Side-chain changes in a minibinder against an AbiTii domain-containing protein

The target was an AbiTii domain-containing protein from Nitrososphaerota, possibly a single domain of it: MSNTEKSDLLHLAESVSVELLEEKKPLHDILLACKQICKTLQILDENYWIELELNGYLVRYKTRDQLYDNLPNYRKTDWKFYDLYGNMISLPPDIANLFGKSIIYHSVADLENSNQIVIGNQFFEKFNKFITDHGMDYASKNVRIHEAKVSKNEINQVLTGLKSRTQEFLDGIISILEFGQVS

The starting design was a minibinder of 63 residues: MTELEILKKFIKEMAEDGEGIDEHDKKIVAFNLFYLVFDFSDDELSEEEKEKLRKLIIKFLKS

Backbone model:
């Protein structure tokens, strides 16, 4: 790569880093620029997480086991459960564990356009019936699950984690390109 | 009932009676159930039993 190409790429990486910090563009557009930087430097395979963030994790991982092992921690969160009146419910561990962790495998664009991820009442009508039919004590306490959510707040935490990872990537690229320019 | 016994019963009943649940909800629930089955050790749930449960979760997802 010529010195002119390195200087142009350094300028691009610095511009993208500023745009990320200032939140001038959707993270989707920031990651597309990061992908182009990786293509120019021929390091796309080493940074395949960018492709997964752009397109969602299901494009590569075909089993749920593979997906859990390969999702970054910022995409692993807990479900919040709510009754009919919108009150948050605390569930016994044996019931709460049926839902485990919410694993957020969606593309960055989908997450940026989402206010929440919901398991709705159509499911919980059947779940509550299951609890009742099997005599599980939790249902007898007059607490009925109406829905489970990954809220906007949790989605924003995922996006913040992705933003931090992207900033670390860009800082690394800038350092490498600056070092290559130091005489 | 143990957590494992609850899980097995739940998966079986959802596979038998999952019709009418929104497709988006089915995908989310099926994914969580796959994860739960994966998380049990071989001493708790053999690979043969895990595969049987995975097939039921797929049946639920496709119902």
């Amino acid at each position: 790569m010529s010195n002119t190409e390195k200087s142009d790429l350094l300028h691009l990486a610095e511009s993208v880093s500023v745009e990320l910090l200032e939140e001038k563009k959707p993270l989707h557009d920031i990651l597309l620029a990061c992908k182009q930087i990786c293509k120019t430097l021929q390091i796309l395979d080493e940074n395949y997480w960018i492709e997964l963030e752009l397109n969602g994790y299901l494009v590569r991982y075909k089993t749920r086991d593979q997906l859990y092992d390969n999702l970054p921690n910022y995409r692993k969160t807990d479900w919040k459960f709510y009754d009919l009146y919108g009150n948050m419910i605390s569930l016994p561990p044996d019931i709460a564990n049926l839902f485990g962790k919410s694993i957020i495998y969606h593309s960055v664009a989908d997450l940026e356009n989402s206010n929440q991820i919901v398991i709705g009442n159509q499911f919980f009508e059947k779940f509550n019936k299951f609890i009742t039919d099997h005599g599980m004590d939790y249902a007898s306490k007059n607490v009925r699950i109406h829905e489970a959510k990954v809220s906007k707040n949790e989605i924003n935490q995922v996006l913040t984690g992705l933003k931090s990872r992207t900033q670390e990537f860009l800082d690394g690229i800038i350092s490498i390109l600056e070092f290559g320019q130091v005489s | 009932m143990t957590e494992l016994e609850i899980l097995k019963k739940f998966i079986k009943e959802m596979a038998e009676d999952g019709e009418g649940i929104d497709e988006h909800d089915k995908k989310i629930v099926a994914f969580n159930l796959f994860y739960l089955v994966f998380d049990f050790s071989d001493d708790e749930l053999s690979e043969e039993e895990k595969e049987k449960l995975r097939k039921l979760i797929i049946k639920f997802l496709k119902s």

The binder's first helix lay against target Leu98, Phe123, Phe127 and Phe130, and the following loop met target Gln122 and Lys126. Its second helix ran from target Ile119 past Ile103 to Tyr68. All structures and outcomes described here were computed, so each difference in binding is a prediction rather than a measurement. Residues below belong to the binder unless assigned to the target.

The first mutant, p.Phe10Leu/p.Val29Met/p.Phe31Ile/p.Asn32Ile, ranked worse than the start. Phe10 had rested among target Phe123, Phe127 and Phe130, Val29 against target Ile119 and Phe123, and Phe31 against target Arg64, Leu67 and Tyr105. Asn32 had hydrogen-bonded to the backbone of target Phe99. The mutant could not be placed reliably, so losing the Phe10 ring or the Asn32 amide was only a possible cause.

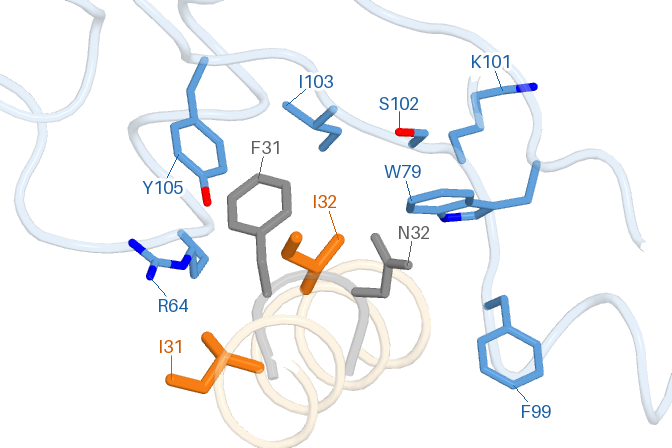
Changes p.Asn32Ile/p.Phe31Ile on the starting pose near target Arg64, Phe99 and Tyr105, with old side chains gray, new ones orange and target residues blue. Each close-up shows one of several predicted models, with close polar atoms joined by dashes; the text goes by what most predictions agree on, which may be fewer bonds.

The combination p.Asp25Phe/p.Ile28Asn/p.Leu33Gln/p.Tyr35Leu was predicted to weaken binding. Asp25 had bonded to the backbone of target Gly120, which a phenylalanine side chain cannot do. Ile28 had covered target Trp79 and Ile119, Tyr35 had met target Tyr68 and Ile103, and Leu33 had only grazed target Leu98. No dependable complex emerged, but exchanging polar and nonpolar character at positions 25 and 28 may have mismatched both sites.

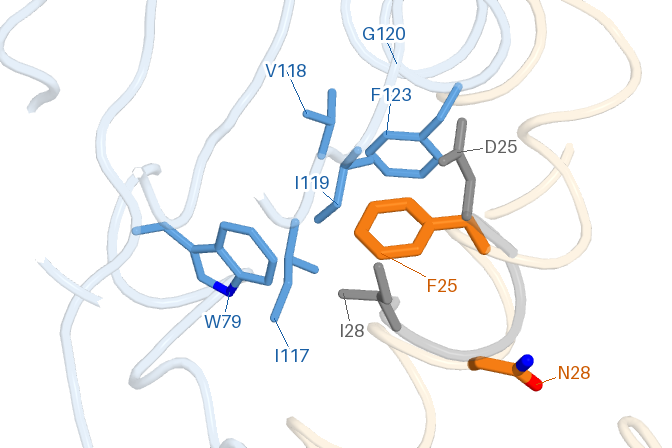
Changes p.Asp25Phe/p.Ile28Asn on the starting pose near target Trp79, Ile119 and Gly120.

The mutant p.Met1Leu/p.Ile6Phe/p.Ile21Arg also ranked worse. Met1 and Ile6 had shared target Met136, with Ile6 also reaching target Asp94 and Leu98, while Ile21 had leaned on target Phe123 and Lys126. An arginine beside that lysine might have been repelled, although the mutant's position was too uncertain to tell.

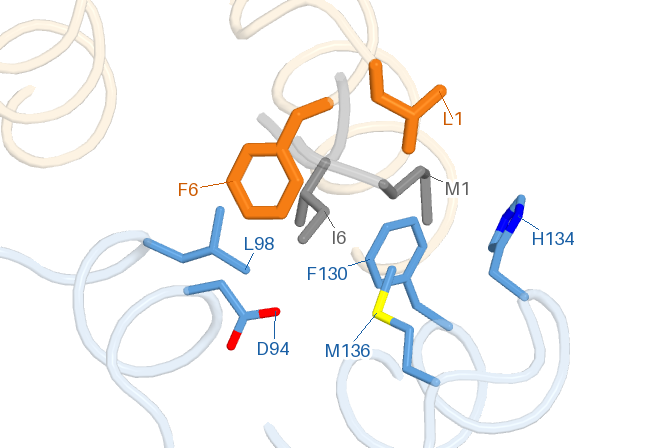
Changes p.Ile6Phe/p.Met1Leu on the starting pose near target Leu98 and Met136.

The single change p.Lys9Glu left predicted binding about the same and was not kept. Glutamate lay against target Phe130 as lysine had, suggesting that this contact used the carbon stem more than the charge. Nearby, Glu13 lost its hydrogen bond to target His134 at no evident net cost.

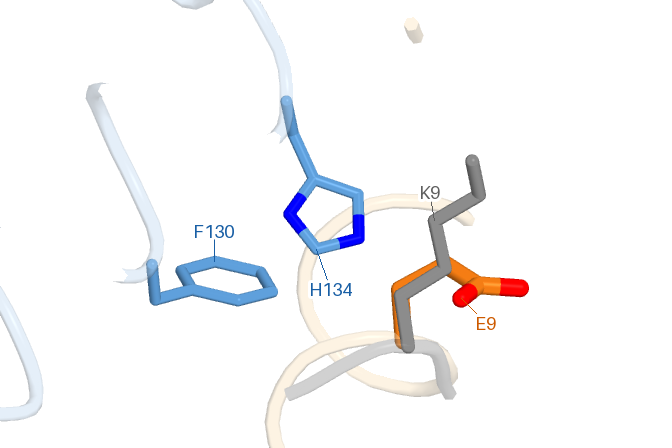
The change p.Lys9Glu beside target Phe130 and His134.

The change p.Asp22Leu was expected to hurt. Asp22 had made a backbone hydrogen bond with target Gln122, which did not explain why its side chain mattered, and the mutant gave no trustworthy arrangement. Aspartate often stabilizes the beginning of a helix, so the damage may have been within the binder.

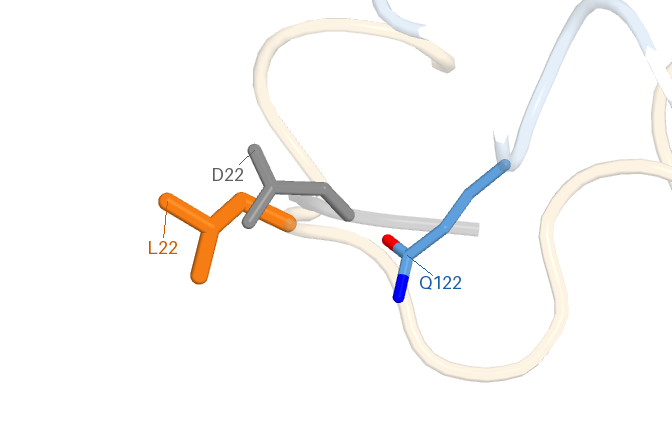
The change p.Asp22Leu on the starting pose beside target Gln122.

With p.Glu3Phe/p.Phe10Ile/p.Phe34Asp, predicted binding weakened. Glu3 had hydrogen-bonded to target Asn97, and Phe34 had lain along target Arg64. Removing Phe10 from the target's aromatic cluster was again a plausible cost, but it was not isolated, and the new contacts could not be established.

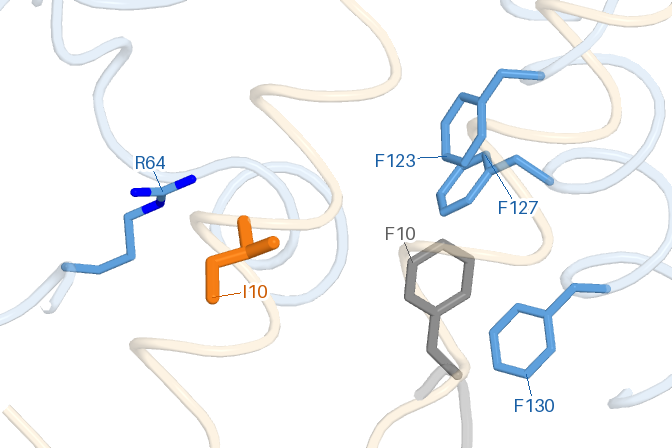
The change p.Phe10Ile on the starting pose among target Phe123, Phe127 and Phe130.

The mutant p.Glu13Asn/p.Phe31Ser/p.Leu33Trp ranked worse than the start, which remained the best design so far. It shortened the side chain that had reached target Phe130 and His134, removed the ring beside target Leu67 and Tyr105, and added bulk near target Leu98. Without a reliable model, lost contact could not be distinguished from crowding.

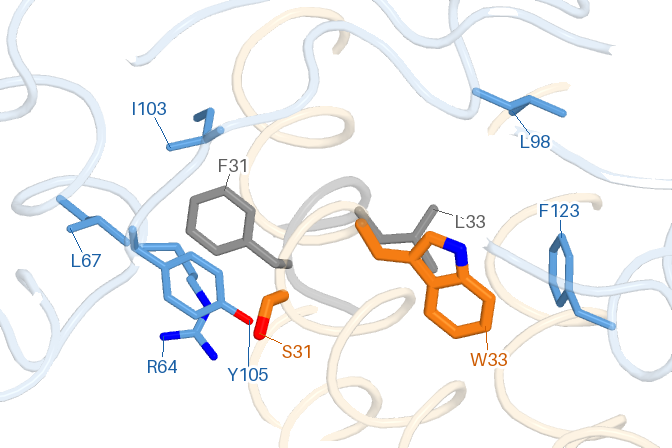
Changes p.Phe31Ser/p.Leu33Trp on the starting pose near target Leu67, Leu98 and Tyr105.

The combination p.His24Glu/p.Asp25Asn/p.Phe38Asn/p.Asp39Gln was predicted to strengthen binding, and all four changes were carried forward. Position 24 exchanged faint contact with target Ile117 and Val118 for faint contact with target Tyr105. Asn25 preserved the contacts with target Ile119 and Gly120. Asn38 and Gln39 brushed target Asp65, against which Phe38 had packed. Asn32 and Tyr35 gained contact with target Arg64, while the first helix lost some packing. Removing a negative charge near target Asp65 may have helped, though no change could be credited alone.

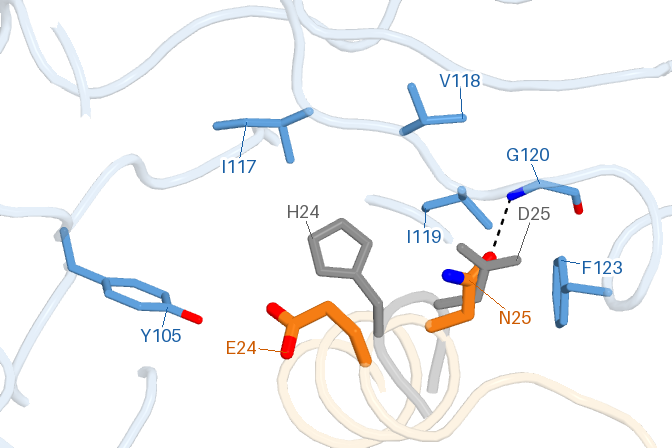
Changes p.Asp25Asn/p.His24Glu near target Tyr105, Ile119 and Gly120.

On that background, p.Phe10Leu/p.Asn25Asp/p.Asn32Ser/p.Phe60Tyr ranked far worse. Asn32 had bonded to target Arg64 and the backbone of target Leu98, a span that serine might not cover, and Phe10 again gave up its ring. Phe60 had made no lasting target contact. Positions 10 and 32 were reasonable suspects, but the mutant's placement was unresolved.

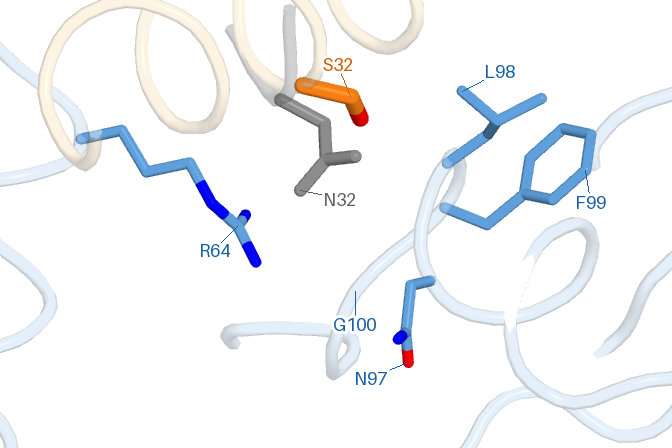
The change p.Asn32Ser on the earlier pose near target Arg64, Leu98 and Phe99.

The change p.Glu13Tyr was expected to help and gave the new best design so far. Glutamate had touched target Phe130 and bonded to target His134, but sat close to the similarly charged target Asp133. Tyrosine retained only the packing on target Phe130. Relief of repulsion, or a better fit between rings, probably outweighed the lost bond.

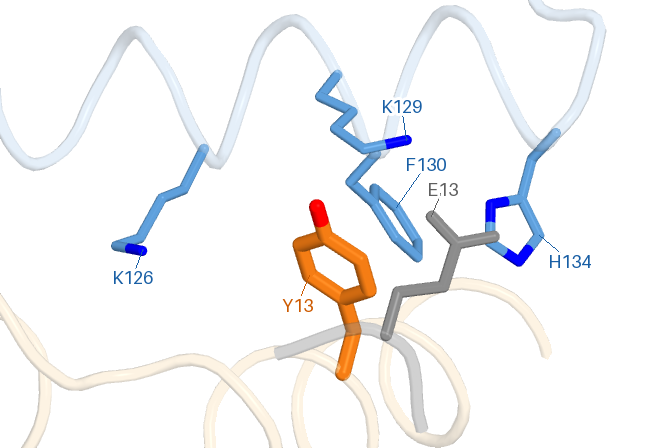
The change p.Glu13Tyr beside target Phe130 and His134.

The reversion p.Asn25Asp ranked about level, so Asn25 stayed. Asparagine had bonded to the backbones of target Val118 and Gly120; aspartate kept the latter bond and the packing on target Ile119, while Leu36 gained contact with target Asn97. Either small polar residue apparently served, suggesting that position 25 had not by itself driven the earlier gain.

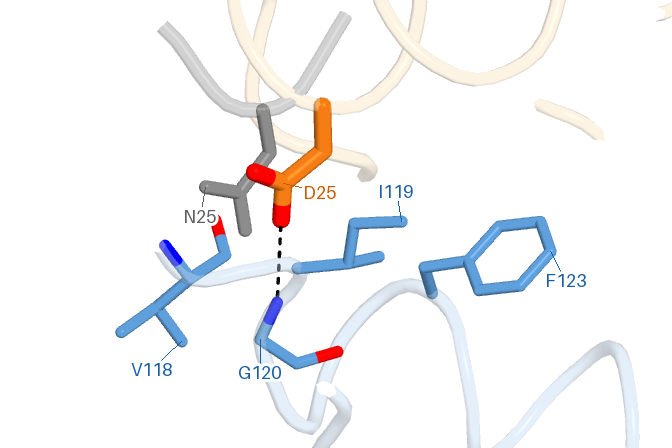
The change p.Asn25Asp beside target Val118, Ile119 and Gly120.

The mutant p.Tyr13Glu/p.Phe31Ala/p.Asn38Gly ranked far better and became the best design so far. Glu13 recovered its bond to target His134. Ala31 kept contact with target Tyr105 but gave up target Leu67 and Ile103, and Gly38 lightly met target Tyr68, whereas Asn38 had lacked a steady partner. Ile6 gained packing on target Phe130 and Phe34 on target Leu58, while Glu24 lost a bond to target Tyr105. Because Tyr13 had helped on its own, the gain more plausibly came from position 31, 38 or both, where smaller residues may have let the helix settle better.

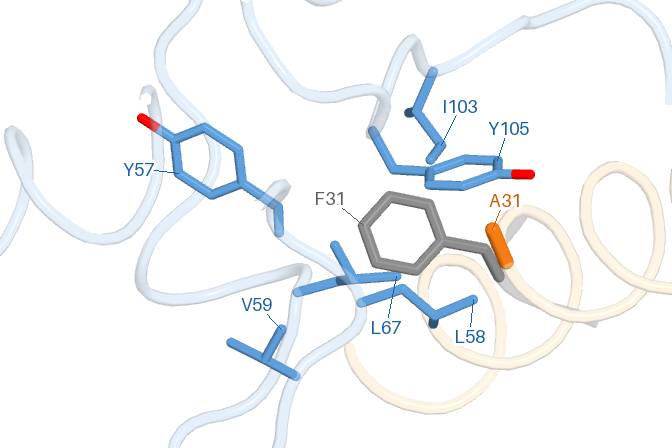
The change p.Phe31Ala near target Leu58, Leu67, Ile103 and Tyr105.

The combination p.Lys9Val/p.Tyr35Met/p.Gly38Met was predicted to weaken binding greatly. Tyr35 had nestled among target Leu67, Tyr68, Leu71, Lys76 and Ile103, hydrogen-bonding to the lysine. The mutant adopted a different pose, with Met35 on target Trp79 and Ile119 and Met38 lacking stable contact, although Val9 still met target Phe130. Methionine offers neither ring nor hydroxyl, so an anchor was probably lost; bulk at position 38 may also have contributed.

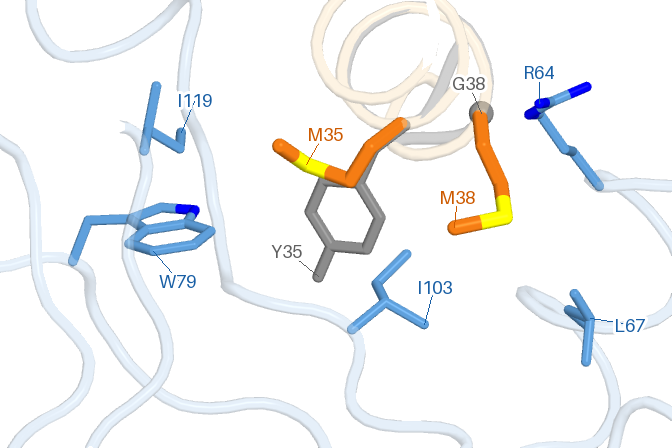
Changes p.Tyr35Met/p.Gly38Met near target Leu67, Trp79 and Ile119, with the old binder laid onto the new pose.

The mutant p.Ile21Met/p.Glu24Pro/p.Asn32Asp ranked far worse. Ile21 had packed against target Phe123 and Lys126, whereas Met21 merely skimmed target Gln122. The hydrogen bonds from Glu24 to target His106 and from Asn32 to the backbone of target Ile103 disappeared. The binder shifted, and Asp17 and Glu19 lost their backbone bonds with target Lys126. Aspartate lacks asparagine's side-chain hydrogen-bond donor and proline constrains the backbone, so several causes were plausible.

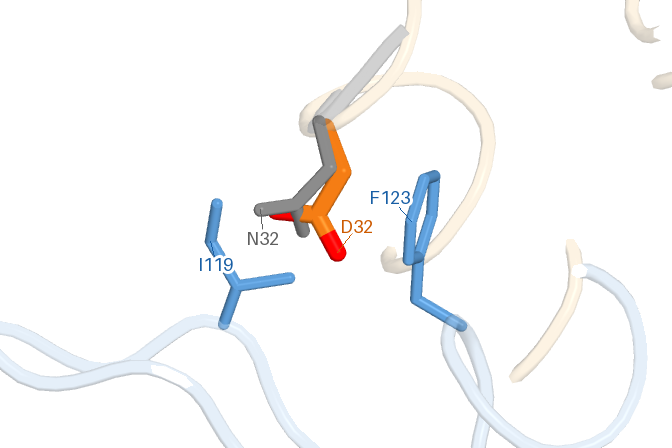
The change p.Asn32Asp with target Ile119 and Phe123, the old binder laid onto the new pose.

The changes p.Asp17Gln/p.Ile21Trp/p.Lys27Tyr/p.Phe34Tyr were expected to hurt severely. Asp17 had formed a salt bridge with target Lys126, which neutral glutamine could not preserve, and tryptophan may have been too large for the neighbouring Ile21 site. Phe34 had rested on target Leu58, which Lys27 had scarcely reached. No credible complex was obtained to separate these effects.

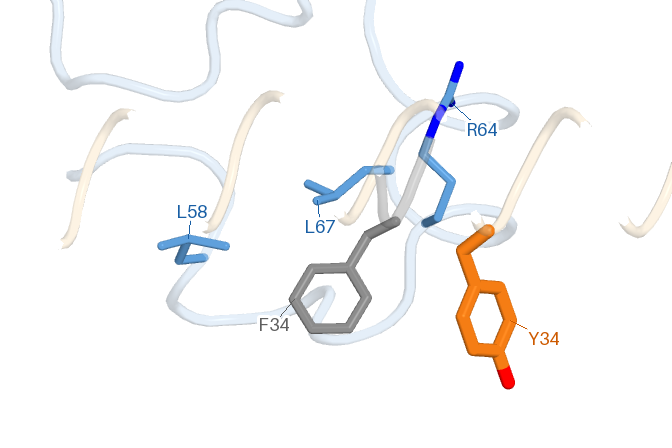
The change p.Phe34Tyr near target Leu58, Arg64 and Leu67.

The best design overall carried p.His24Glu/p.Asp25Asn/p.Phe31Ala/p.Phe38Gly/p.Asp39Gln, ranked far better than the start and had a confidently predicted interface: MTELEILKKFIKEMAEDGEGIDEENKKIVAANLFYLVGQFSDDELSEEEKEKLRKLIIKFLKS

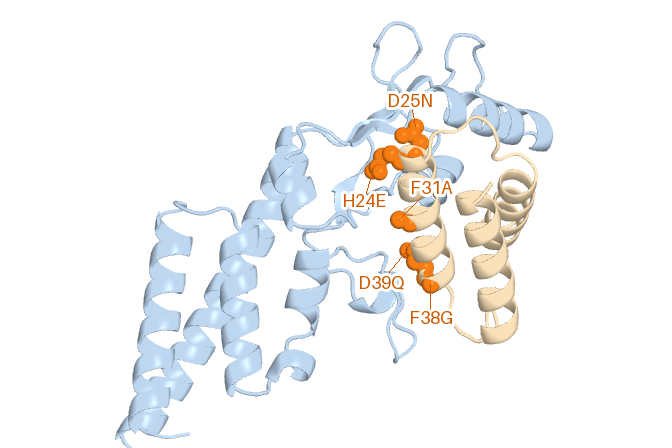
The final complex, with the target pale blue, the binder pale orange and side chains that differ from the start as orange spheres.

Taken together, the predictions favored a binder that covered the target's aromatic patch around Phe123 and Phe130 with its own Phe10, supported by nonpolar Ile6, Met14, Ile21 and Val29. Acidic Asp17 paired with target Lys126. Along the second helix, the preferred design had asparagine at position 25, where aspartate did about as well, nonpolar Ile28 on target Trp79, the Asn32 amide at the target backbone, and Tyr35 supplying both packing and a hydrogen bond. Small residues at positions 31 and 38 were favored together, while position 9 tolerated either charge and position 13 accepted glutamate or tyrosine. The predictions argued against leucine at position 22 and, less certainly because the changes came in groups, against aliphatic replacements for Phe10 or Tyr35, longer or bulkier residues at position 21, and loss of the Asp17 charge or the Asn32 amide.